# Designing a minibinder against bacterial 30S ribosomal protein S5

The target, bacterial 30S ribosomal protein S5 (possibly just one domain): MAHIEKQAGELQEKLIAVNRVSKTVKGGRIFSFTALTVVGDGNGRVGFGYGKAREVPAAIQKAMEKARRNMINVALNNGTLQHPV

The starting binder: DEEEEEEEEEEEEEIIRNQHKAVSIMVRILAASKSKKEVKRRAKRYIKRAKKKNKSRAFRLGLAVLVAIFELVLGDDNVDDLWEIVYGN

Co-folded model of the target and the binder:
Amino acid sequence: MAHIEKQAGELQEKLIAVNRVSKTVKGGRIFSFTALTVVGDGNGRVGFGYGKAREVPAAIQKAMEKARRNMINVALNNGTLQHPV
Amino acid sequence: DEEEEEEEEEEEEEIIRNQHKAVSIMVRILAASKSKKEVKRRAKRYIKRAKKKNKSRAFRLGLAVLVAIFELVLGDDNVDDLWEIVYGN
Repeated sequence: MAHIEKQAGELQEKLIAVNRVSKTVKGGRIFSFTALTVVGDGNGRVGFGYGKAREVPAAIQKAMEKARRNMINVALNNGTLQHPV
Repeated sequence: DEEEEEEEEEEEEEIIRNQHKAVSIMVRILAASKSKKEVKRRAKRYIKRAKKKNKSRAFRLGLAVLVAIFELVLGDDNVDDLWEIVYGN
């Protein structure tokens, strides 16, 4: 029903994985979360990011931010629309 | 903090390398394919073979990145089979 959210100009965000990492420290255990994300504009630009934080939402936000900053252009020349780069 | 931080940096670097590899594989499949159907077929083949050859967590996350990239490129209805392969078996 909703493939329209993949229109050009808006970033689509996809969460790939979240993992909890624990370590034993003086005084107990510390938990951290890692998140791996991909973003794309539906028009050949994609980015991916890896984030780590003490809380899942923060880890995801960091991963998404890194993904947006590290976008690349993947030409969709064979069987999809091509843009003039 | 010092030794754990180095280990985290090495793991993060491996995950990033596998993400870049996933993008490279996706570009090659798109370049070799004439249709979305062929893209999906080649992606399935690659993922099945790669999953058998490499069992590391960082590599599996790279395969998940590959599927997500195809999802963003091909649309949702073309990737459910790929997700099943990545997380199955």

All structures and changes in binding described here were computed by prediction, not measured in the lab.

## 1. Glu8Arg + Leu30Val

The starting binder was the first template, meaning the best design so far. It had no reliable placement on the target, so Glu8 and Leu30, both in its first helix, had no assignable contacts. Swapping them together was expected to make little difference. Neither reversing a charge nor shortening a hydrophobic side chain had settled the binder, and the template stayed.

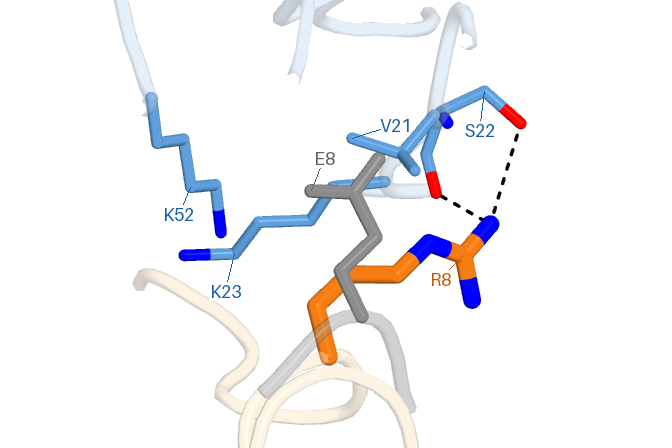
Glu8Arg near the target's Val21, Ser22, Lys23 and Lys52, with the old binder laid onto the new pose, the old side chain gray, the new one orange and target residues blue. The close-ups each come from a single predicted structure, whose polar contacts are dashed; the description keeps to bonds found in a majority of the models.

## 2. Ala68Thr

Ala68, in the binder's third helix, likewise had no known partner. Threonine here was computed to be unfavorable and was dropped. Its branched side chain suits helices less well than alanine does, but with the pose still uncertain, no contact could explain the result.

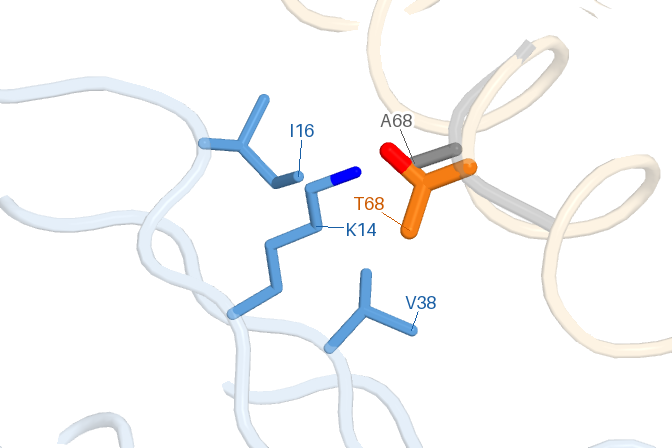
Ala68Thr with the target's Lys14, Ile16 and Val38.

## 3. Ala64Val + Tyr87Trp

This round enlarged Ala64 in the binder's third helix and Tyr87 in its fourth, neither with established contacts. The pair was expected to hurt and was discarded. The added hydrophobic bulk produced no dependable pose, and neither swap could be blamed individually.

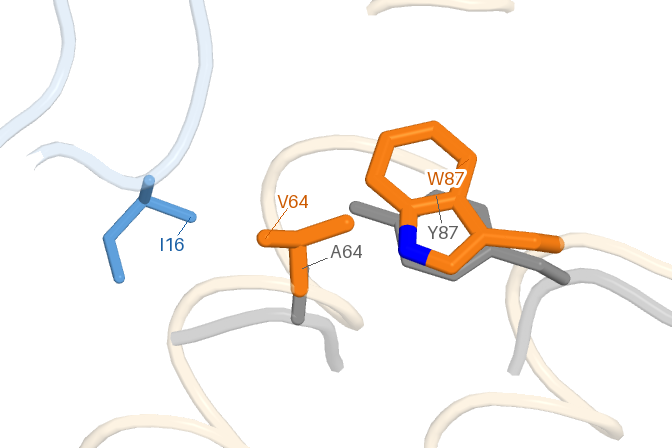
Ala64Val + Tyr87Trp with the target's Ile16.

## 4. Glu71Ser

The binder's Glu71, a third-helix residue whose partners were also unknown, became serine. The swap was computed to be unfavorable, so glutamate stayed. Serine removed a negative charge and is a weaker helix former, but the unsettled pose left the cause open.

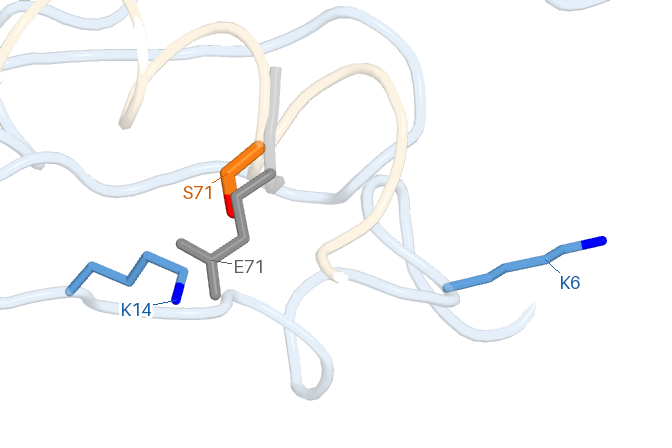
Glu71Ser with the target's Lys6 and Lys14.

## 5. Gln19Ser

Gln19 sat in the first helix of the still unplaced binder. Serine in its place was expected to help greatly, and this design became the template. The binder now adopted a defined pose, with Ser19 against Phe48 on a strand of the target. Probably the short side chain let the helix approach an aromatic ring that the longer glutamine had held at a distance.

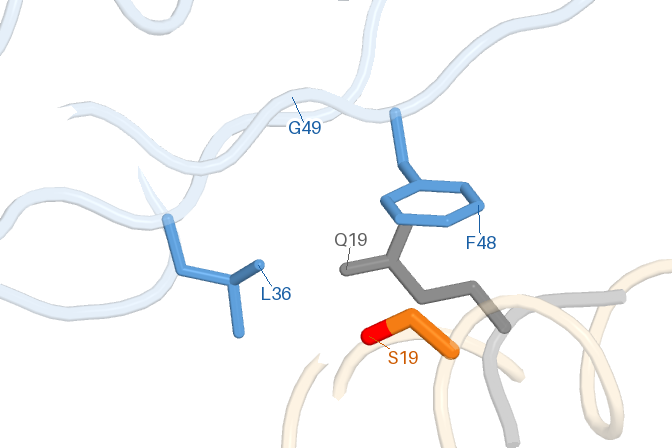
Gln19Ser with the target's Leu36, Phe48 and Gly49.

## 6. Ala31Lys

Ala31, late in the binder's first helix, had no lasting contact with the target. Lysine was computed to be about neutral and was not kept. It found no consistent partner either, which suggested that its charge simply remained in solvent.

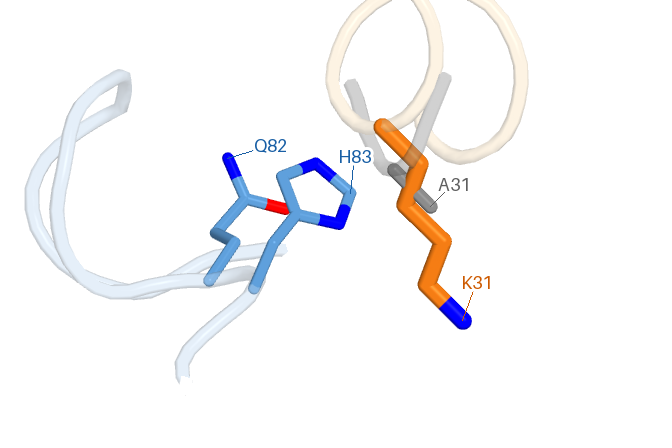
Ala31Lys with the target's Gln82 and His83.

## 7. His20Arg

The binder's His20 rested against the target's Phe48, next to Ser19. Arginine was expected neither to help nor to hurt, leaving the template as it was. Arg20 lay against the same ring. Both side chains have flat groups that can cover an aromatic surface, which may have made them interchangeable.

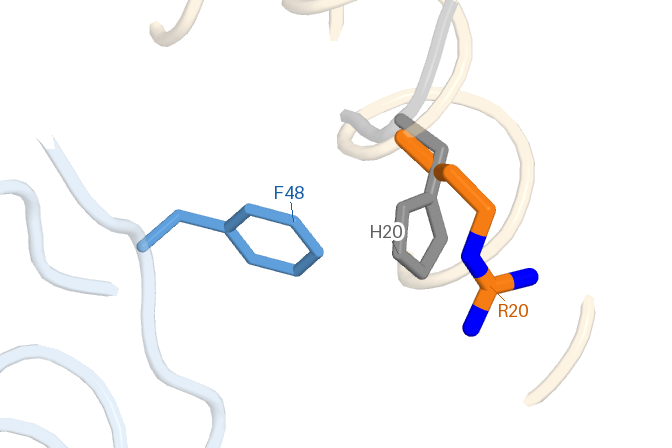
His20Arg with the target's Phe48.

## 8. Phe70Tyr

Phe70, in the binder's third helix, made no persistent contact with the target. Adding a hydroxyl to its ring was computed to be favorable, and Tyr70 entered the template. Tyrosine did not engage the target either, and the binder's Met26 lost its packing against the target's Val74. The contacts did not account for the gain, though an effect on the binder's own fold was possible.

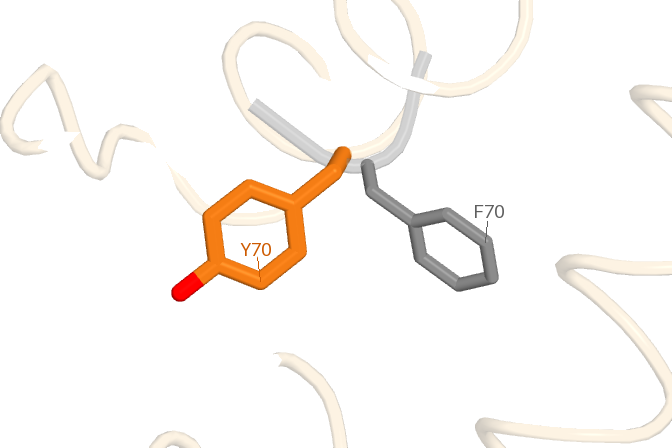
Phe70Tyr, with no target residue close enough to be drawn.

## 9. Glu8Gln + His20Arg

In the binder's first helix, Glu8 only grazed the target's Val21 and Ser22, while His20 lay on the target's Phe48. Together these swaps were expected to help, and both were carried forward.

Gln8 packed against Val21 and hydrogen-bonded to the backbone of Ser22, while Arg20 kept the Phe48 contact. The binder's Glu5 also gained a hydrogen bond to the backbone of the target's Thr24. Since His20Arg alone had been neutral on the previous template, Gln8 was the likelier contributor. Its amide can donate a hydrogen bond to a strand's carbonyl, which charged glutamate cannot.

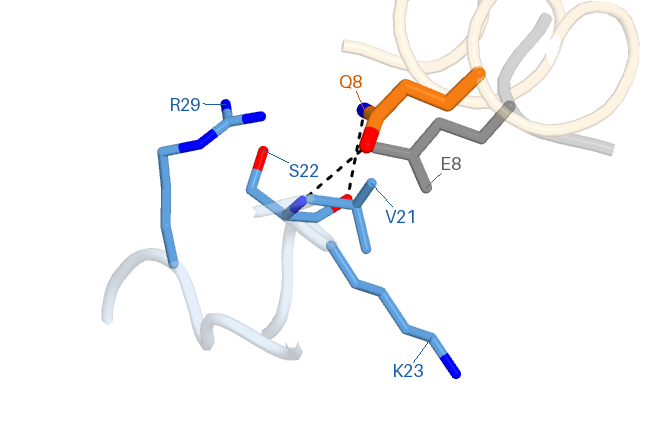
Glu8Gln with the target's Val21, Ser22, Lys23 and Arg29.

## 10. Val65Leu

Val65, in the binder's third helix, nestled against a hydrophobic patch formed by the target's Ile16, Leu36 and Val38. Leucine was computed to be unfavorable and was rejected.

Leu65 kept Ile16 and Val38 but traded Leu36 for Phe48. Although the binder's Glu71 gained packing on the target's Lys14, the binder's Ile16 left the target's Phe48, its Ala68 left Val38, and its Glu5 lost the bond to Thr24. The larger side chain apparently overfilled the site and displaced its neighbors.

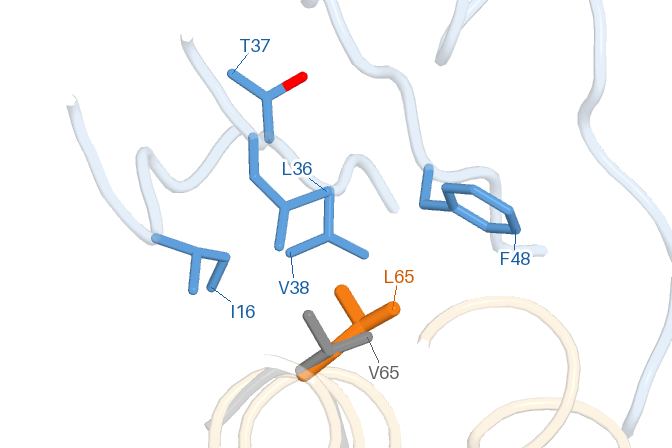
Val65Leu with the target's Ile16, Leu36, Thr37, Val38 and Phe48.

## 11. Trp83Tyr

From the binder's fourth helix, Trp83 brushed the target's Lys14 and Ile16. The smaller ring was expected to have little effect, and tryptophan remained. Tyr83 brushed only Lys14, against which the binder's Glu71 and Leu72 now packed. Backbone hydrogen bonds from the binder's Leu72 and Val73 to the target's loop at Gly42 to Gly44 disappeared, so gains and losses may have canceled.

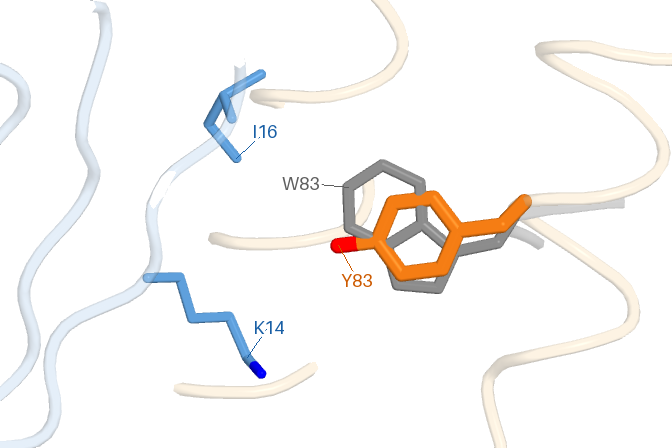
Trp83Tyr with the target's Lys14 and Ile16.

## 12. Glu71Pro

In the template, the binder's Glu71 formed a salt bridge with the target's Lys14. Proline was expected to hurt and was not adopted.

Pro71 only skimmed the target's Gly42. Contacts shifted widely: the binder's Ile69 gained the target's Val38, for example, while its Val23 left Phe48 and its Leu61 left Ala17. Both proline and the serine of round 4 removed the charge and suit helices less well than glutamate, so either property could have mattered.

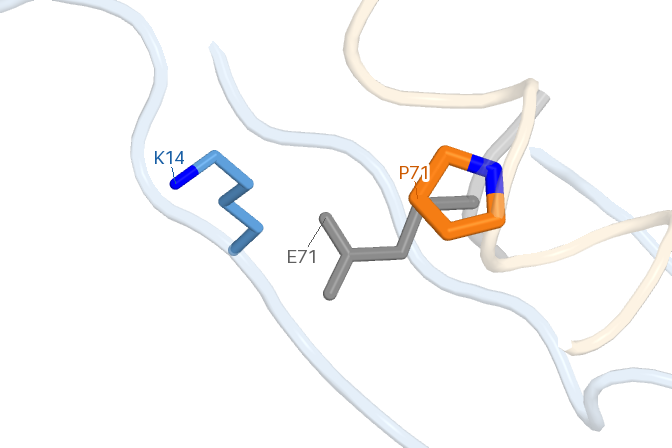
Glu71Pro with the target's Lys14.

## 13. Val27Ala + Ile69Thr

The binder's Val27, in the first helix, touched the target's Val74, and its Ile69, in the third, touched the target's Val46. Trimming both was computed to be roughly neutral, and the template was retained. Each smaller residue kept its partner, though the binder's Val23 lost the target's Phe48. These sites seemed to tolerate less hydrophobic bulk, at least in combination.

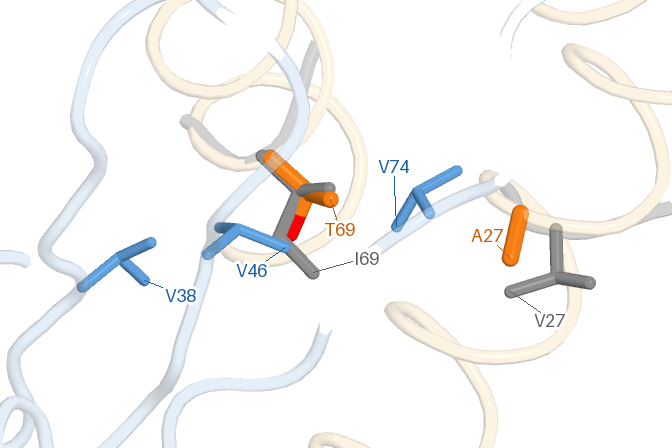
Val27Ala + Ile69Thr with the target's Val38, Val46 and Val74.

## 14. Asp1Asn + Leu74Asn

Asp1, at the binder's tip, formed a salt bridge with the target's Arg29, while Leu74, in its third helix, leaned on the target's Leu76. No appreciable change was expected from the pair, and neither swap was kept.

Neither asparagine held a contact. The binder's Leu30 also left Leu76, among other losses, while its Glu71 and Leu72 gained packing on the target's Lys14. The original contacts thus appeared dispensable, although the new packing may have compensated.

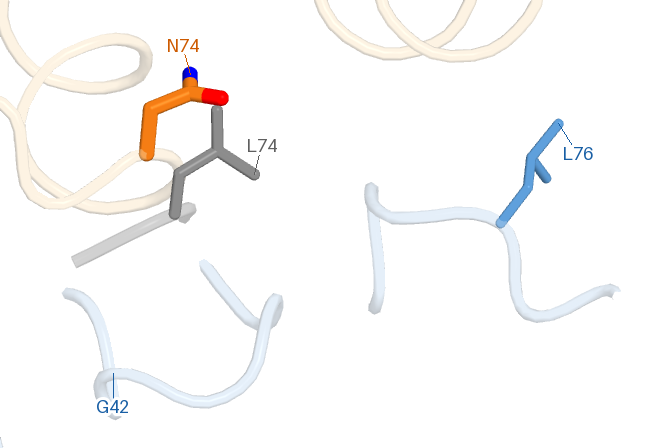
Leu74Asn with the target's Gly42 and Leu76.

## 15. Leu72Thr

The binder's Leu72 lay across the target's Gln12, Val38, Val39 and Gly40, with a backbone hydrogen bond to Gly42. Threonine was computed to be about as favorable as leucine, which stayed. Thr72 preserved all of this except Val39, and the binder's Glu71 added packing on the target's Lys14. Threonine's methyl group probably supplied enough surface, and the backbone bond needed no particular side chain.

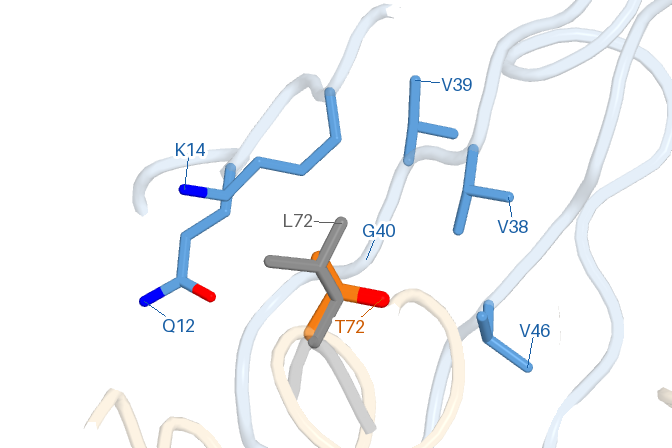
Leu72Thr with the target's Gln12, Lys14, Val38, Val39, Gly40 and Val46.

## 16. Leu74Pro

The binder's Leu74, still resting on the target's Leu76, was now changed to proline. This swap was expected to hurt and was set aside.

Pro74 packed on the target's Gly44 instead. The binder's Leu72 moved from the target's Val38 to Val46, its Ile16 lost Phe48, and its Val27 lost Val74. Asparagine had given up Leu76 without evident cost in round 14, so the likelier problem was proline's ring, which restricts the backbone and removes its amide hydrogen.

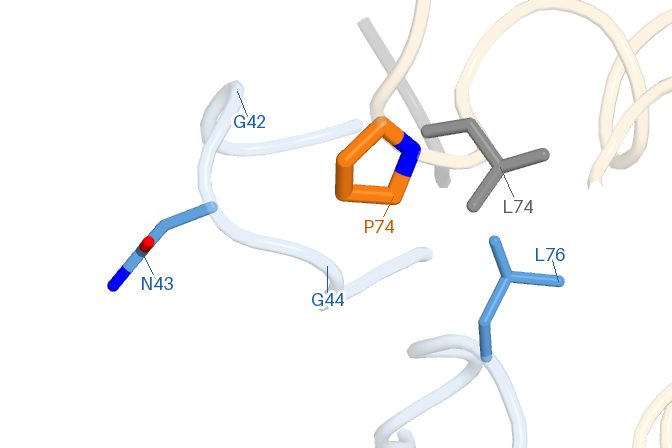
Leu74Pro with the target's Gly42, Asn43, Gly44 and Leu76.

## 17. Ala64Glu

Ala64, in the binder's third helix, made only glancing contact with the target's Ile16. Glutamate was computed to be neither favorable nor unfavorable, and alanine was retained. Glu64 touched Ile16 just as lightly, probably leaving its charge in solvent.

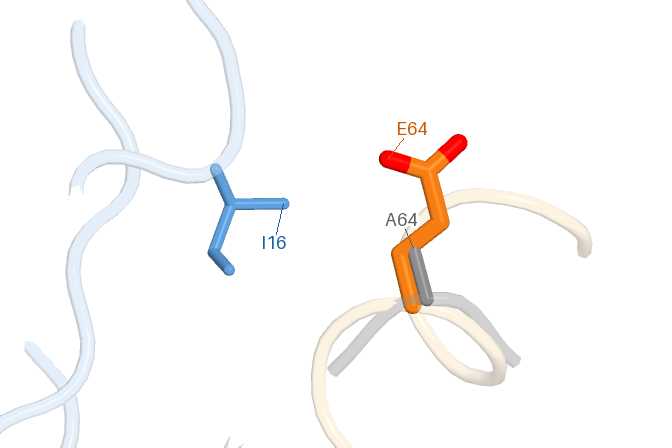
Ala64Glu with the target's Ile16.

## What the target wants from a binder

The best design, from round 9, carried Glu8Gln + Gln19Ser + His20Arg + Phe70Tyr. It had a confidently predicted interface and was computed to be far more favorable than the start.

Its sequence: DEEEEEEQEEEEEEIIRNSRKAVSIMVRILAASKSKKEVKRRAKRYIKRAKKKNKSRAFRLGLAVLVAIYELVLGDDNVDDLWEIVYGN

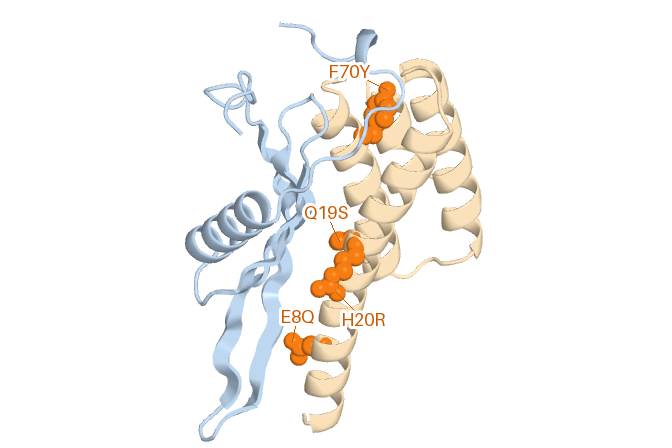
The final complex, with the target pale blue, the binder pale orange and the side chains that differ from the start as orange spheres.

The predictions favored two binder helices covering the target's hydrophobic strands. In the first, Ile15, Ile16, Ser19, Arg20 and Val23 covered the target's Leu36, Phe48 and Tyr50. A small residue at binder position 19 brought the largest predicted gain, while position 20 accepted histidine or arginine. Glutamine appeared to suit position 8, reaching the target's backbone at Ser22.

In the third helix, the predictions favored compact residues: valine at 65, facing the target's Ile16, Leu36 and Val38, and, on weaker evidence, alanine at 68. Glutamate was preferred at 71, opposite the target's Lys14, and tyrosine at 70, for reasons unexplained. The binder's Leu72 and Val73 met the target's loop at Gly42 to Gly44 through their backbones, and position 72 also accepted threonine. Untested salt bridges joined the binder's Glu4 and Glu12 to the target's Arg29 and Lys52, respectively.

The predictions argued against extra bulk at binder positions 19, 65 and 68, serine at 71, and proline at 71 or 74. They gave no reward for new charges at 31 or 64.